# How a nanobody meets a helical, lysine- and arginine-rich patch on a tRNA methyltransferase

What stands out on this target's surface? A single lysine on a helix, which five residues of the starting binder touch at once. Around it lie several arginines, which carry positive charge, and a few greasy leucine and valine side chains. The target is tRNA (Adenine(22)-N(1))-methyltransferase, an enzyme that methylates tRNA, and the binder is a nanobody, a single antibody domain with three variable loops (CDR1, CDR2 and CDR3).

Target sequence: MDISKRLQAVAALVSYPQVADIGTDHGYVPIFLHSLGKLTRGFACDVRKGPLEKARENILLYGAQEIIETRLGSGLLPMQPKEAQTAVIAGMGGMLTIRILKDSPEVAASLKELILAPQHDVDAVRRYLHTIGFSIETEEMLKEDGKYYNILRCIPGEEKYHREIDYLYGKGLLLQKNPFLKELLTAEERKYCLVEKRLLESQTENAKERLLQVREKLGFMREALACL

Starting binder sequence: QVQLQESGGGLVQPGGSLRLSCAASGSISSNYVVGWYRQAPGKQREPVAISLTEPDTWYAEPVKGRFTISRDNAQNKVYLQMNSLKPEDTAVYYCWLYDSDGNYESWGQGTQVTVSS

Predicted structure:
């Protein structure tokens, strides 16, 4: 089994031995946790039969069939409250991640831990977590094959950030002075600066409206870069 | 540096459609900004569409809802789909690209679009 940087980072953050892997593709998360001795019960969940059949095949191949079960269903719907301590939701967009949690509020409220790796809309995910009583204990950012990945470890707790940049970019990543976040924001600032220059060449009203939006984003990026 | 070449311009009747293509020669990163400008006779060049990432795209008000920018990263091409064309859309259209990893920008040579009956 090849071990990606993302899989290793997810596994390192899991703190409880009863784990649901939501949107499992091949079952590798619970299988890898089993190989590390970190798993007593696993649930590989997917809405699609093909990925679940692959997960079942891999579970058998690695001898984990006694503790890892496959379940067909959307998000957390195939789970009952307290069956798992940790839910892993990775490889999907932030709005779908939010939908999964919103559609299963009793299951979500029973979890001791969420390991989330949203591919986009990460700020919306951070805001939503705070509305449902989860704090963000740890954030990671890593780079693999030229792409940046966010991973959030969340536990029950009341939390609210005070700065917009904490939601936009991650308070944990800002405090740790994460070098990948600095790299990402430096490139983004360059892009937005050039777009600002191109919009200044136009005198139309909607170019002026877009310019205000671009300058607001530049302001947030510069505030964050000052922390990094 | 990348060189850009537009194609797909021409003569079209009002209400018609055209798809402009911008081919990039050389290697570009996956981290780039693309846009389209146009210049009508006797007027200043103006931006028409600027795309940072999908769906973060700005369209000039006269073309909003009628024009759509898109990317084909596998072929190093950018497109401008122009629907419901009007005579006031008559202009030379220029492709523009900024590669943030290479920190350079490039302009195409332009392609003529003429909308007339």
């Amino acid at each position: 089994m090849d071990i990606s940087k993302r899989l290793q980072a997810v596994a390192a953050l899991v703190s409880y031995p009863q784990v649901a892997d939501i949107g499992t593709d091949h079952g590798y998360v619970p299988i890898f946790l089993h190989s590390l001795g970190k798993l007593t019960r696993g649930f590989a969940c997917d809405v699609r039969k093909g990925p679940l059949e692959k997960a079942r095949e891999n579970i058998l191949l690695y001898g984990a069939q006694e503790i890892i079960e496959t379940r067909l269903g959307s998000g957390l719907l195939p789970m009952q409250p307290k069956e798992a301590q940790t839910a892993v939701i990775a490889g999907m967009g932030g709005m779908l991640t939010i939908r999964i949690l919103k559609d299963s509020p009793e299951v979500a409220a029973s979890l001791k831990e969420l390991i989330l790796a949203p591919q986009h809309d990460v700020d919306a995910v951070r805001r939503y977590l705070h509305t449902i009583g989860f704090s963000i204990e740890t954030e990671e950012m890593l780079k693999e094959d030229g792409k940046y990945y966010n991973i959030l470890r969340c536990i029950p707790g009341e939390e609210k950030y005070h700065r917009e940049i904490d939601y936009l970019y991650g308070k944990g990543l800002l405090l740790q002075k994460n070098p990948f976040l600095k790299e990402l924001l430096t490139a983004e600032e360059r892009k937005y600066c050039l777009v600002e220059k191109r919009l200044l060449e136009s005198q139309t009203e909607n170019a002026k409206e877009r310019l205000l939006q671009v300058r607001e984003k530049l302001g947030f990026m510069r505030e964050a870069l000052a922390c990094l | 540096q990348v060189q850009l070449q537009e194609s797909g311009g021409g003569l079209v009747q009002p209400g018609g459609s055209l798809r402009l293509s911008c081919a990039a020669s050389g290697s570009i990163s996956s981290n780039y900004v693309v846009g389209w400008y146009r210049q009508a006779p006797g007027k200043q060049r103006e931006p028409v569409a600027i795309s940072l990432t999908e769906p973060d795209t700005w369209y000039a008000e006269p073309v909003k809802g009628r024009f759509t920018i898109s990317r084909d990263n596998a072929q190093n091409k950018v497109y401008l789909q122009m629907n419901s064309l009007k005579p006031e859309d008559t202009a030379v259209y220029y492709c523009w690209l900024y590669d943030s990893d290479g920190n350079y920008e490039s302009w195409g040579q332009g392609t003529q679009v003429t909308v007339s009956s």

How is the starting binder placed? The lysine is the target's K191, met by the binder's N31, V33, L52, Y98 and S100. The binder's W58 covers L199, N206, A207 and R210 of the target, while its D56 and E105 form salt bridges with target arginines. Residues are numbered in order along each chain. All structures and binding effects here are calculated; no experiment has tested them. Each trial changes the running best, and a replacement is carried forward only if the changed design is predicted to bind better.

## CDR2 and CDR3 on the target's helices

What happens in trial 1, when W58D in CDR2 and S100E in CDR3 are made together?

Result: The pair is expected to hurt badly, so the starting design remains the running best. W58 packs on L199, N206, A207 and R210 and bonds to the backbone of N206; S100 packs on K191 and makes a backbone hydrogen bond to R190. The changed binder has no reliable modelled placement, so its new contacts cannot be read. Aspartate is far smaller than tryptophan and not aromatic, which probably costs packing, but the two effects cannot be separated.

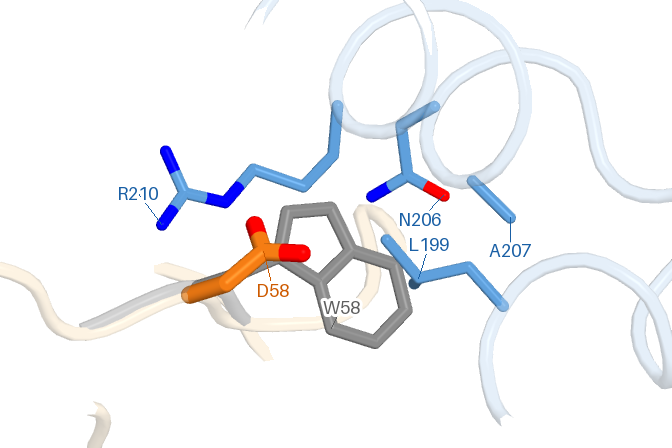
W58D near L199, N206, A207 and R210, with the variant laid onto the earlier design's pose; the old side chain is gray, the new one orange and the target blue. Only one of the repeated predictions is pictured each time, with dashes for its possible hydrogen bonds; the text counts only contacts that most of the models share.

What does trial 2 do, with Y59W in CDR2 and S100I in CDR3?

Result: This pair, too, is expected to hurt badly, and the running best is unchanged. Y59 gives a backbone hydrogen bond to N206, and S100 sits against R190 and K191 as before. No trustworthy pose emerges for the variant. Both new side chains are bulkier, so crowding is a possible cause, though neither replacement can be blamed on its own.

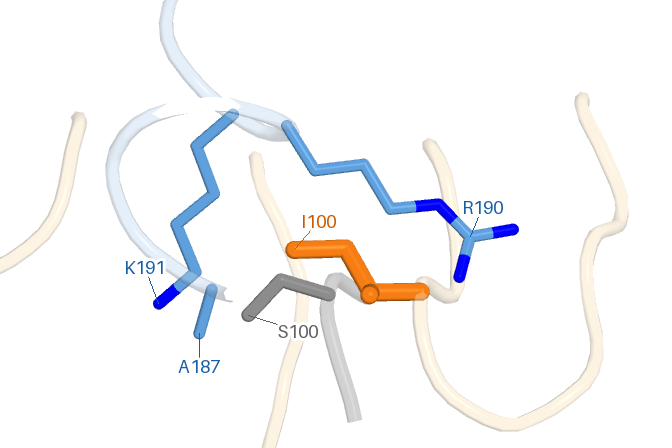
S100I beside the target's A187, R190 and K191.

What if S100 in CDR3 becomes glycine, S100G, as the only change in trial 3?

Result: S100G is expected to help, and it joins the running best. Position 100 gives up its packing on K191 but keeps its backbone hydrogen bond to R190. Nearby, D101 gains a backbone bond to R190, and N31 now bonds to K191 through its backbone. D56 loses its bond to Y192 and its salt bridge with K217, keeping the one with R210. Glycine's lack of a side chain may ease the fit, but with contacts both won and lost, the gain is not fully explained.

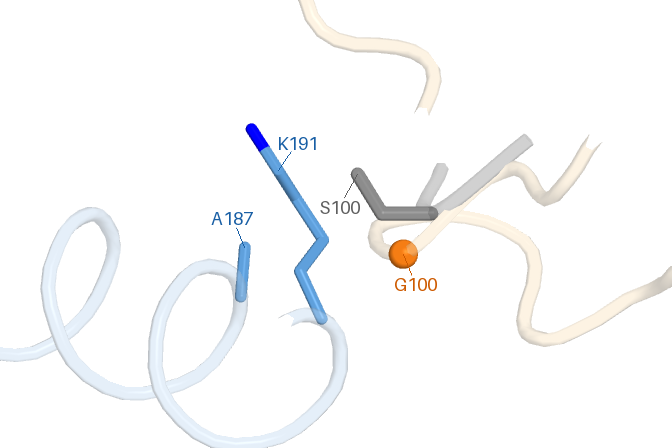
S100G beside the target's A187 and K191.

## CDR1 beside K191

How does the binder respond to N31V in CDR1, trial 4?

Result: N31V is expected to hurt, so N31 stays. In the running best, N31 makes a backbone hydrogen bond to K191; V31 has no lasting contact with the target. The backbone bonds from G100 and D101 to R190 vanish as well. Y32 now packs on K191 and D56 regains its salt bridge with K217, yet these apparently do not make up for the lost hydrogen bonds.

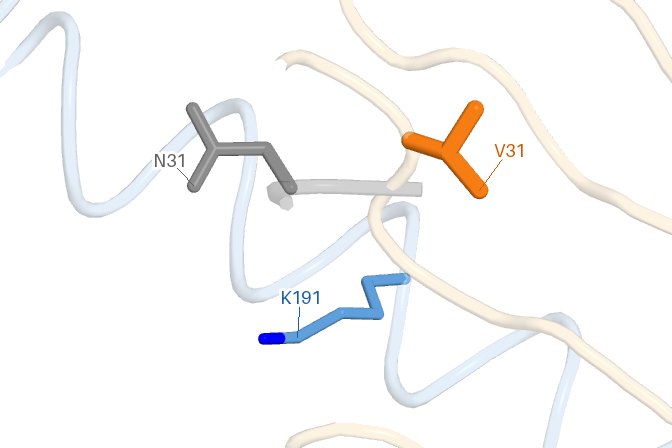
N31V beside the target's K191.

## The middle of CDR2 and the CDR3 loop

In trial 5, what follows from L52S in CDR2 together with D101Q in CDR3?

Result: A large loss is predicted; the pair is expected to hurt, and neither replacement is kept. L52 packs on K191, Y192 and V195, while D101 makes a backbone hydrogen bond to R190. The model does not settle on a pose for the variant. Serine is smaller and more polar than leucine, so weaker packing is a likely factor, but D101Q changes at the same time.

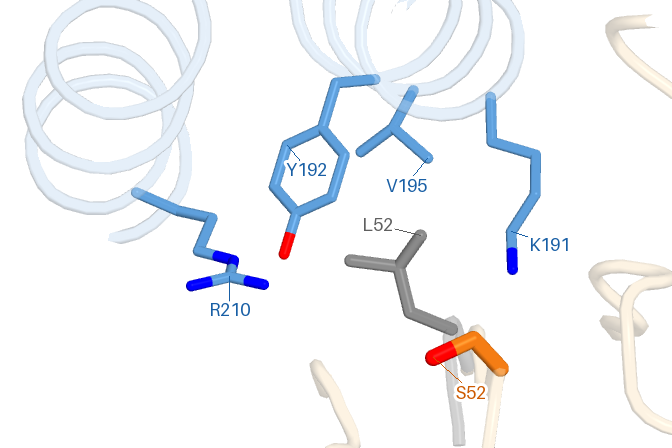
L52S near the target's K191, Y192, V195 and R210, with the variant laid onto the earlier design's pose.

And trial 6, which pairs Y59G in CDR2 with Y98T in CDR3?

Result: Again the change is expected to hurt badly, and the running best stands. Y59's backbone bond to N206 disappears, and G59 finds no stable partner. Y98 packs on R190, K191 and L194, whereas T98 reaches only L194. The whole binder shifts: E46 picks up contacts with T204 and N206, while N31 loses its backbone bond to K191. Threonine's smaller, non-aromatic side chain plausibly covers less of the target, though the trial does not isolate it.

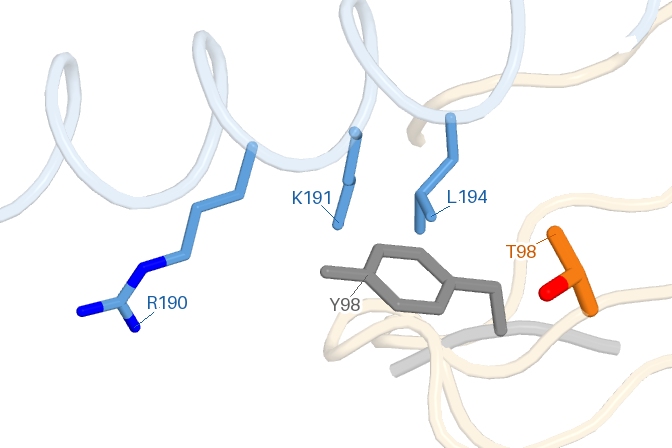
Y98T near the target's R190, K191 and L194.

What does trial 7 show for D101R and E105V, both in CDR3?

Result: The two together are expected to hurt, and they are dropped. D101's backbone bond to R190 is gone, with nothing lasting in its place. E105 holds R198 in a salt bridge, but V105 makes only slight contact with it. W107 newly packs on R198. Charge offers a reasonable explanation: one replacement brings a positive side chain to a positive surface, and the other removes a negative one. Their shares remain unknown.

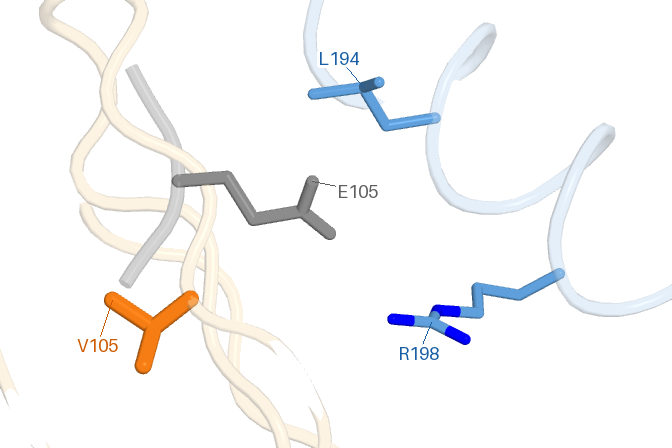
E105V near the target's L194 and R198.

## W58 and D56 at the R210 end

Can histidine stand in for tryptophan in CDR2, as W58H tests alone in trial 8?

Result: W58H is expected to hurt badly, so W58 is retained. In the running best, W58 packs on L199, S202, N206, A207 and R210 and bonds to the backbone of N206. With histidine, the predicted placement is too uncertain to interpret. Histidine is aromatic but smaller and more polar, so it probably cannot cover the same surface.

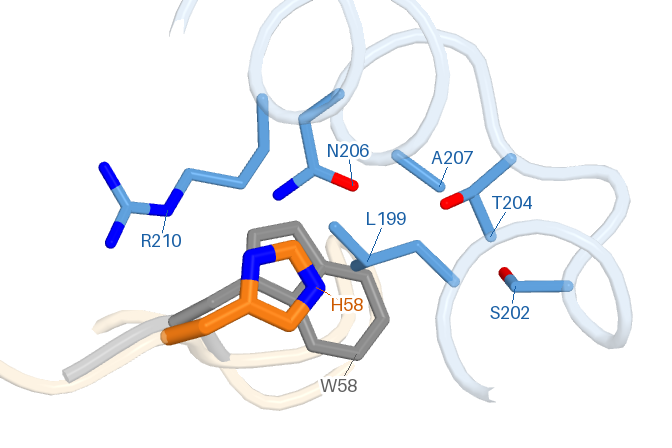
W58H near the target's L199, S202, T204, N206, A207 and R210, with the variant laid onto the earlier design's pose.

What of closer substitutes in CDR2, D56E and W58Y, made together in trial 9?

Result: Even these are expected to hurt badly, and the running best does not change. D56 forms a salt bridge with R210, next to the area W58 covers. The model gives no dependable pose for the pair. Glutamate keeps the negative charge but is longer, and tyrosine is aromatic but smaller than tryptophan; either difference could matter, and this trial cannot say which does.

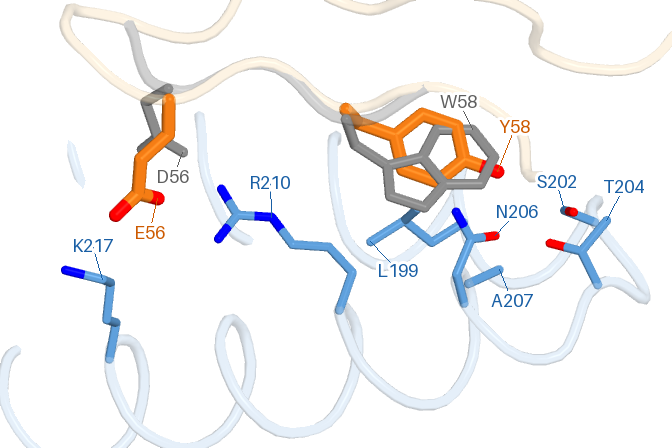
W58Y and D56E near the target's L199, S202, T204, N206, A207, R210 and K217, with the variant laid onto the earlier design's pose.

## L52 and Y98 around K191

What does L52T in CDR2 do by itself in trial 10?

Result: L52T is expected to hurt, and leucine stays. T52 still packs on Y192 and V195 but no longer on K191. T53 gains hydrogen bonds to E188 and K191, and D56 gains one to Y192, while D101 loses its backbone bond to R190. The likeliest reason is that threonine, smaller and more polar, offers less greasy surface than leucine, and the new hydrogen bonds do not compensate.

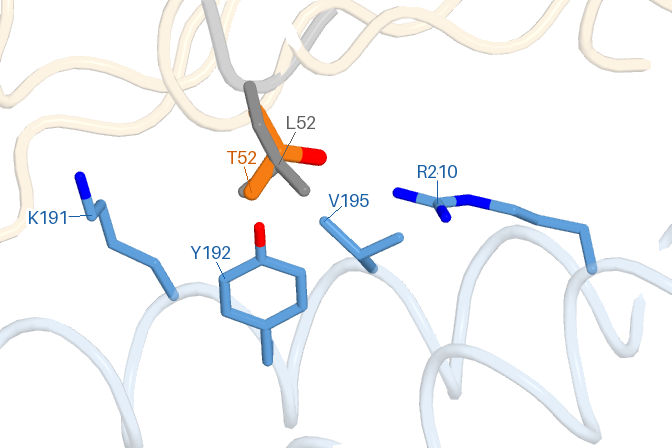
L52T near the target's K191, Y192, V195 and R210.

In trial 11, how does L52S fare beside Y98F in CDR3?

Result: The pair is expected to hurt, and by a wide margin; both positions revert. L52 and Y98 both pack on K191, with L52 also reaching Y192 and V195, and Y98 reaching R190 and L194. No clear pose is predicted for the variant. Losing leucine's greasy bulk is a plausible contributor, but the part played by Y98F stays open.

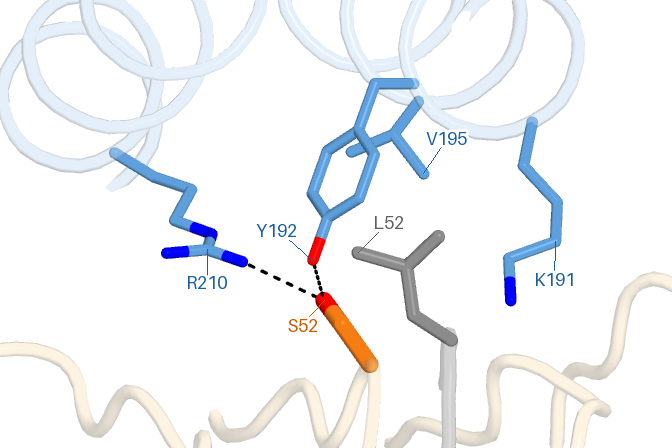
L52S near the target's K191, Y192, V195 and R210.

And W58Y in CDR2 with Y98F in CDR3, trial 12?

Result: Another large setback is predicted: this pair is expected to hurt, and the running best is kept. W58 and Y98 cover different stretches of the target, around N206 and K191 respectively. The variant's placement is unresolved. Tyrosine's smaller ring may cover less than tryptophan's, but no trial tests W58Y or Y98F alone.

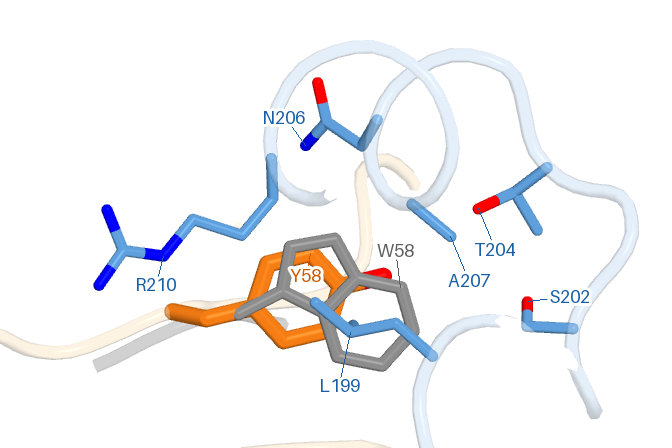
W58Y near the target's L199, S202, T204, N206, A207 and R210.

What if Y98 in CDR3 is cut back to alanine, Y98A, in trial 13?

Result: Y98A is expected to hurt, so tyrosine remains. Its packing on R190, K191 and L194 shrinks to a faint touch on L194. N31 and G100 lose their backbone bonds to K191 and R190, and W96 no longer packs on L194, though W107 gains packing on R198. Alanine is probably too small to fill tyrosine's place.

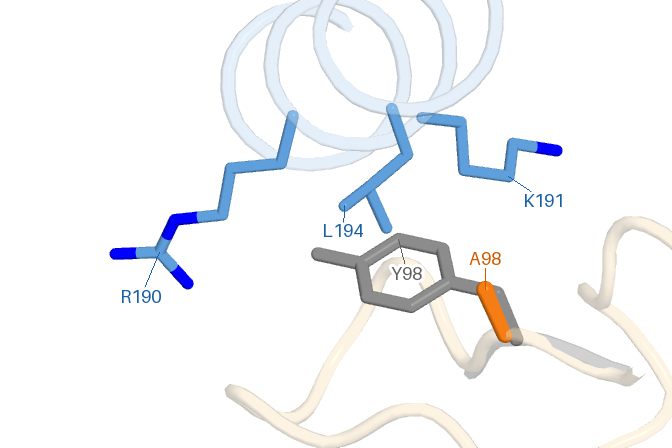
Y98A near the target's R190, K191 and L194.

## D56 facing R210

Does D56 in CDR2 need its charge? Trial 14 makes D56L alone.

Result: D56L is expected to hurt badly, and the aspartate is kept. D56 holds R210 through a salt bridge, which an uncharged leucine cannot form. The model no longer places the binder with any certainty, so losing that charge pairing is the most likely reason.

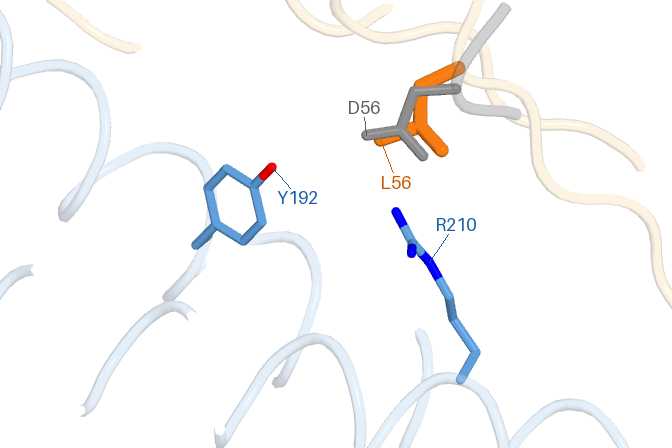
D56L near the target's Y192 and R210, with the variant laid onto the earlier design's pose.

## The CDR3 tip near R190

What happens when D101E and N103D are made together in CDR3, trial 15?

Result: Together they are expected to help, and both enter the running best. E101 keeps the backbone hydrogen bond to R190 and adds a salt bridge with K143. Position 103, without a lasting contact before, now packs on R190. P62 also packs on T204, although R45 comes close to the like-charged R198. Extra negative charge beside positive residues is a sensible explanation, but the credit cannot be divided.

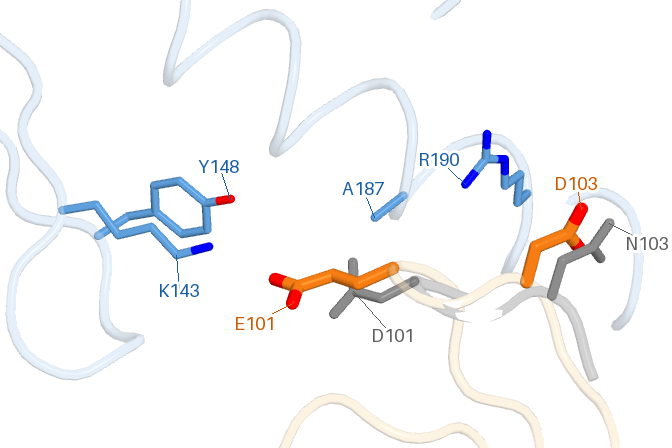
D101E and N103D near the target's K143, Y148, A187 and R190.

The overall best design therefore carries S100G, D101E and N103D. It is predicted to bind far better than the start, with moderate confidence in its modelled interface.

Final binder sequence: QVQLQESGGGLVQPGGSLRLSCAASGSISSNYVVGWYRQAPGKQREPVAISLTEPDTWYAEPVKGRFTISRDNAQNKVYLQMNSLKPEDTAVYYCWLYDGEGDYESWGQGTQVTVSS

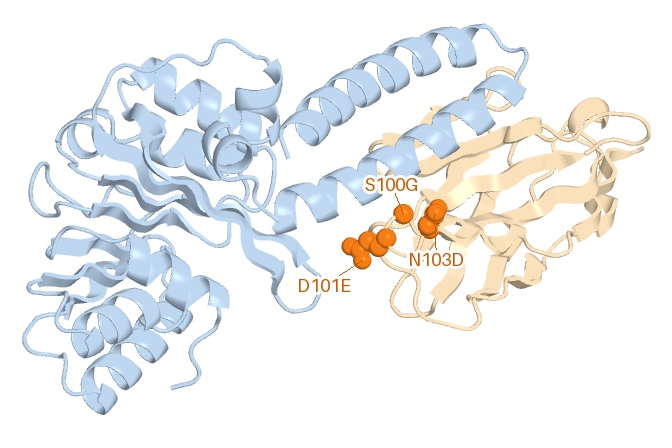
The whole final complex, with the target pale blue, the binder pale orange and the side chains that differ from the start as orange spheres.

## What this target wants from a binder

Which positions carry the interface? In CDR2, the predictions favor a large aromatic at 58: histidine alone is expected to hurt badly, and aspartate and tyrosine fail in company. They favor a greasy leucine at 52, where threonine alone hurts and serine fails in two pairs. At 56 they favor aspartate, whose charge pairs with R210; glutamate is tested only alongside W58Y, so its own effect is unknown.

What suits CDR3 and CDR1? Tyrosine at 98 is favored over alanine, while phenylalanine and threonine are never tested alone. Glycine is favored at 100. Acidic residues at 101 and 103 suit the nearby K143 and R190, though their benefit is known only as a pair. E105 pairs with R198, and its loss is tested only alongside D101R. In CDR1, N31 is favored over valine.

What should be avoided? The predictions speak against shrinking the side chains at 52, 58 and 98, and against removing the negative charge at 56. Adding positive charge near R190 also looks unwise, though that rests on one paired trial.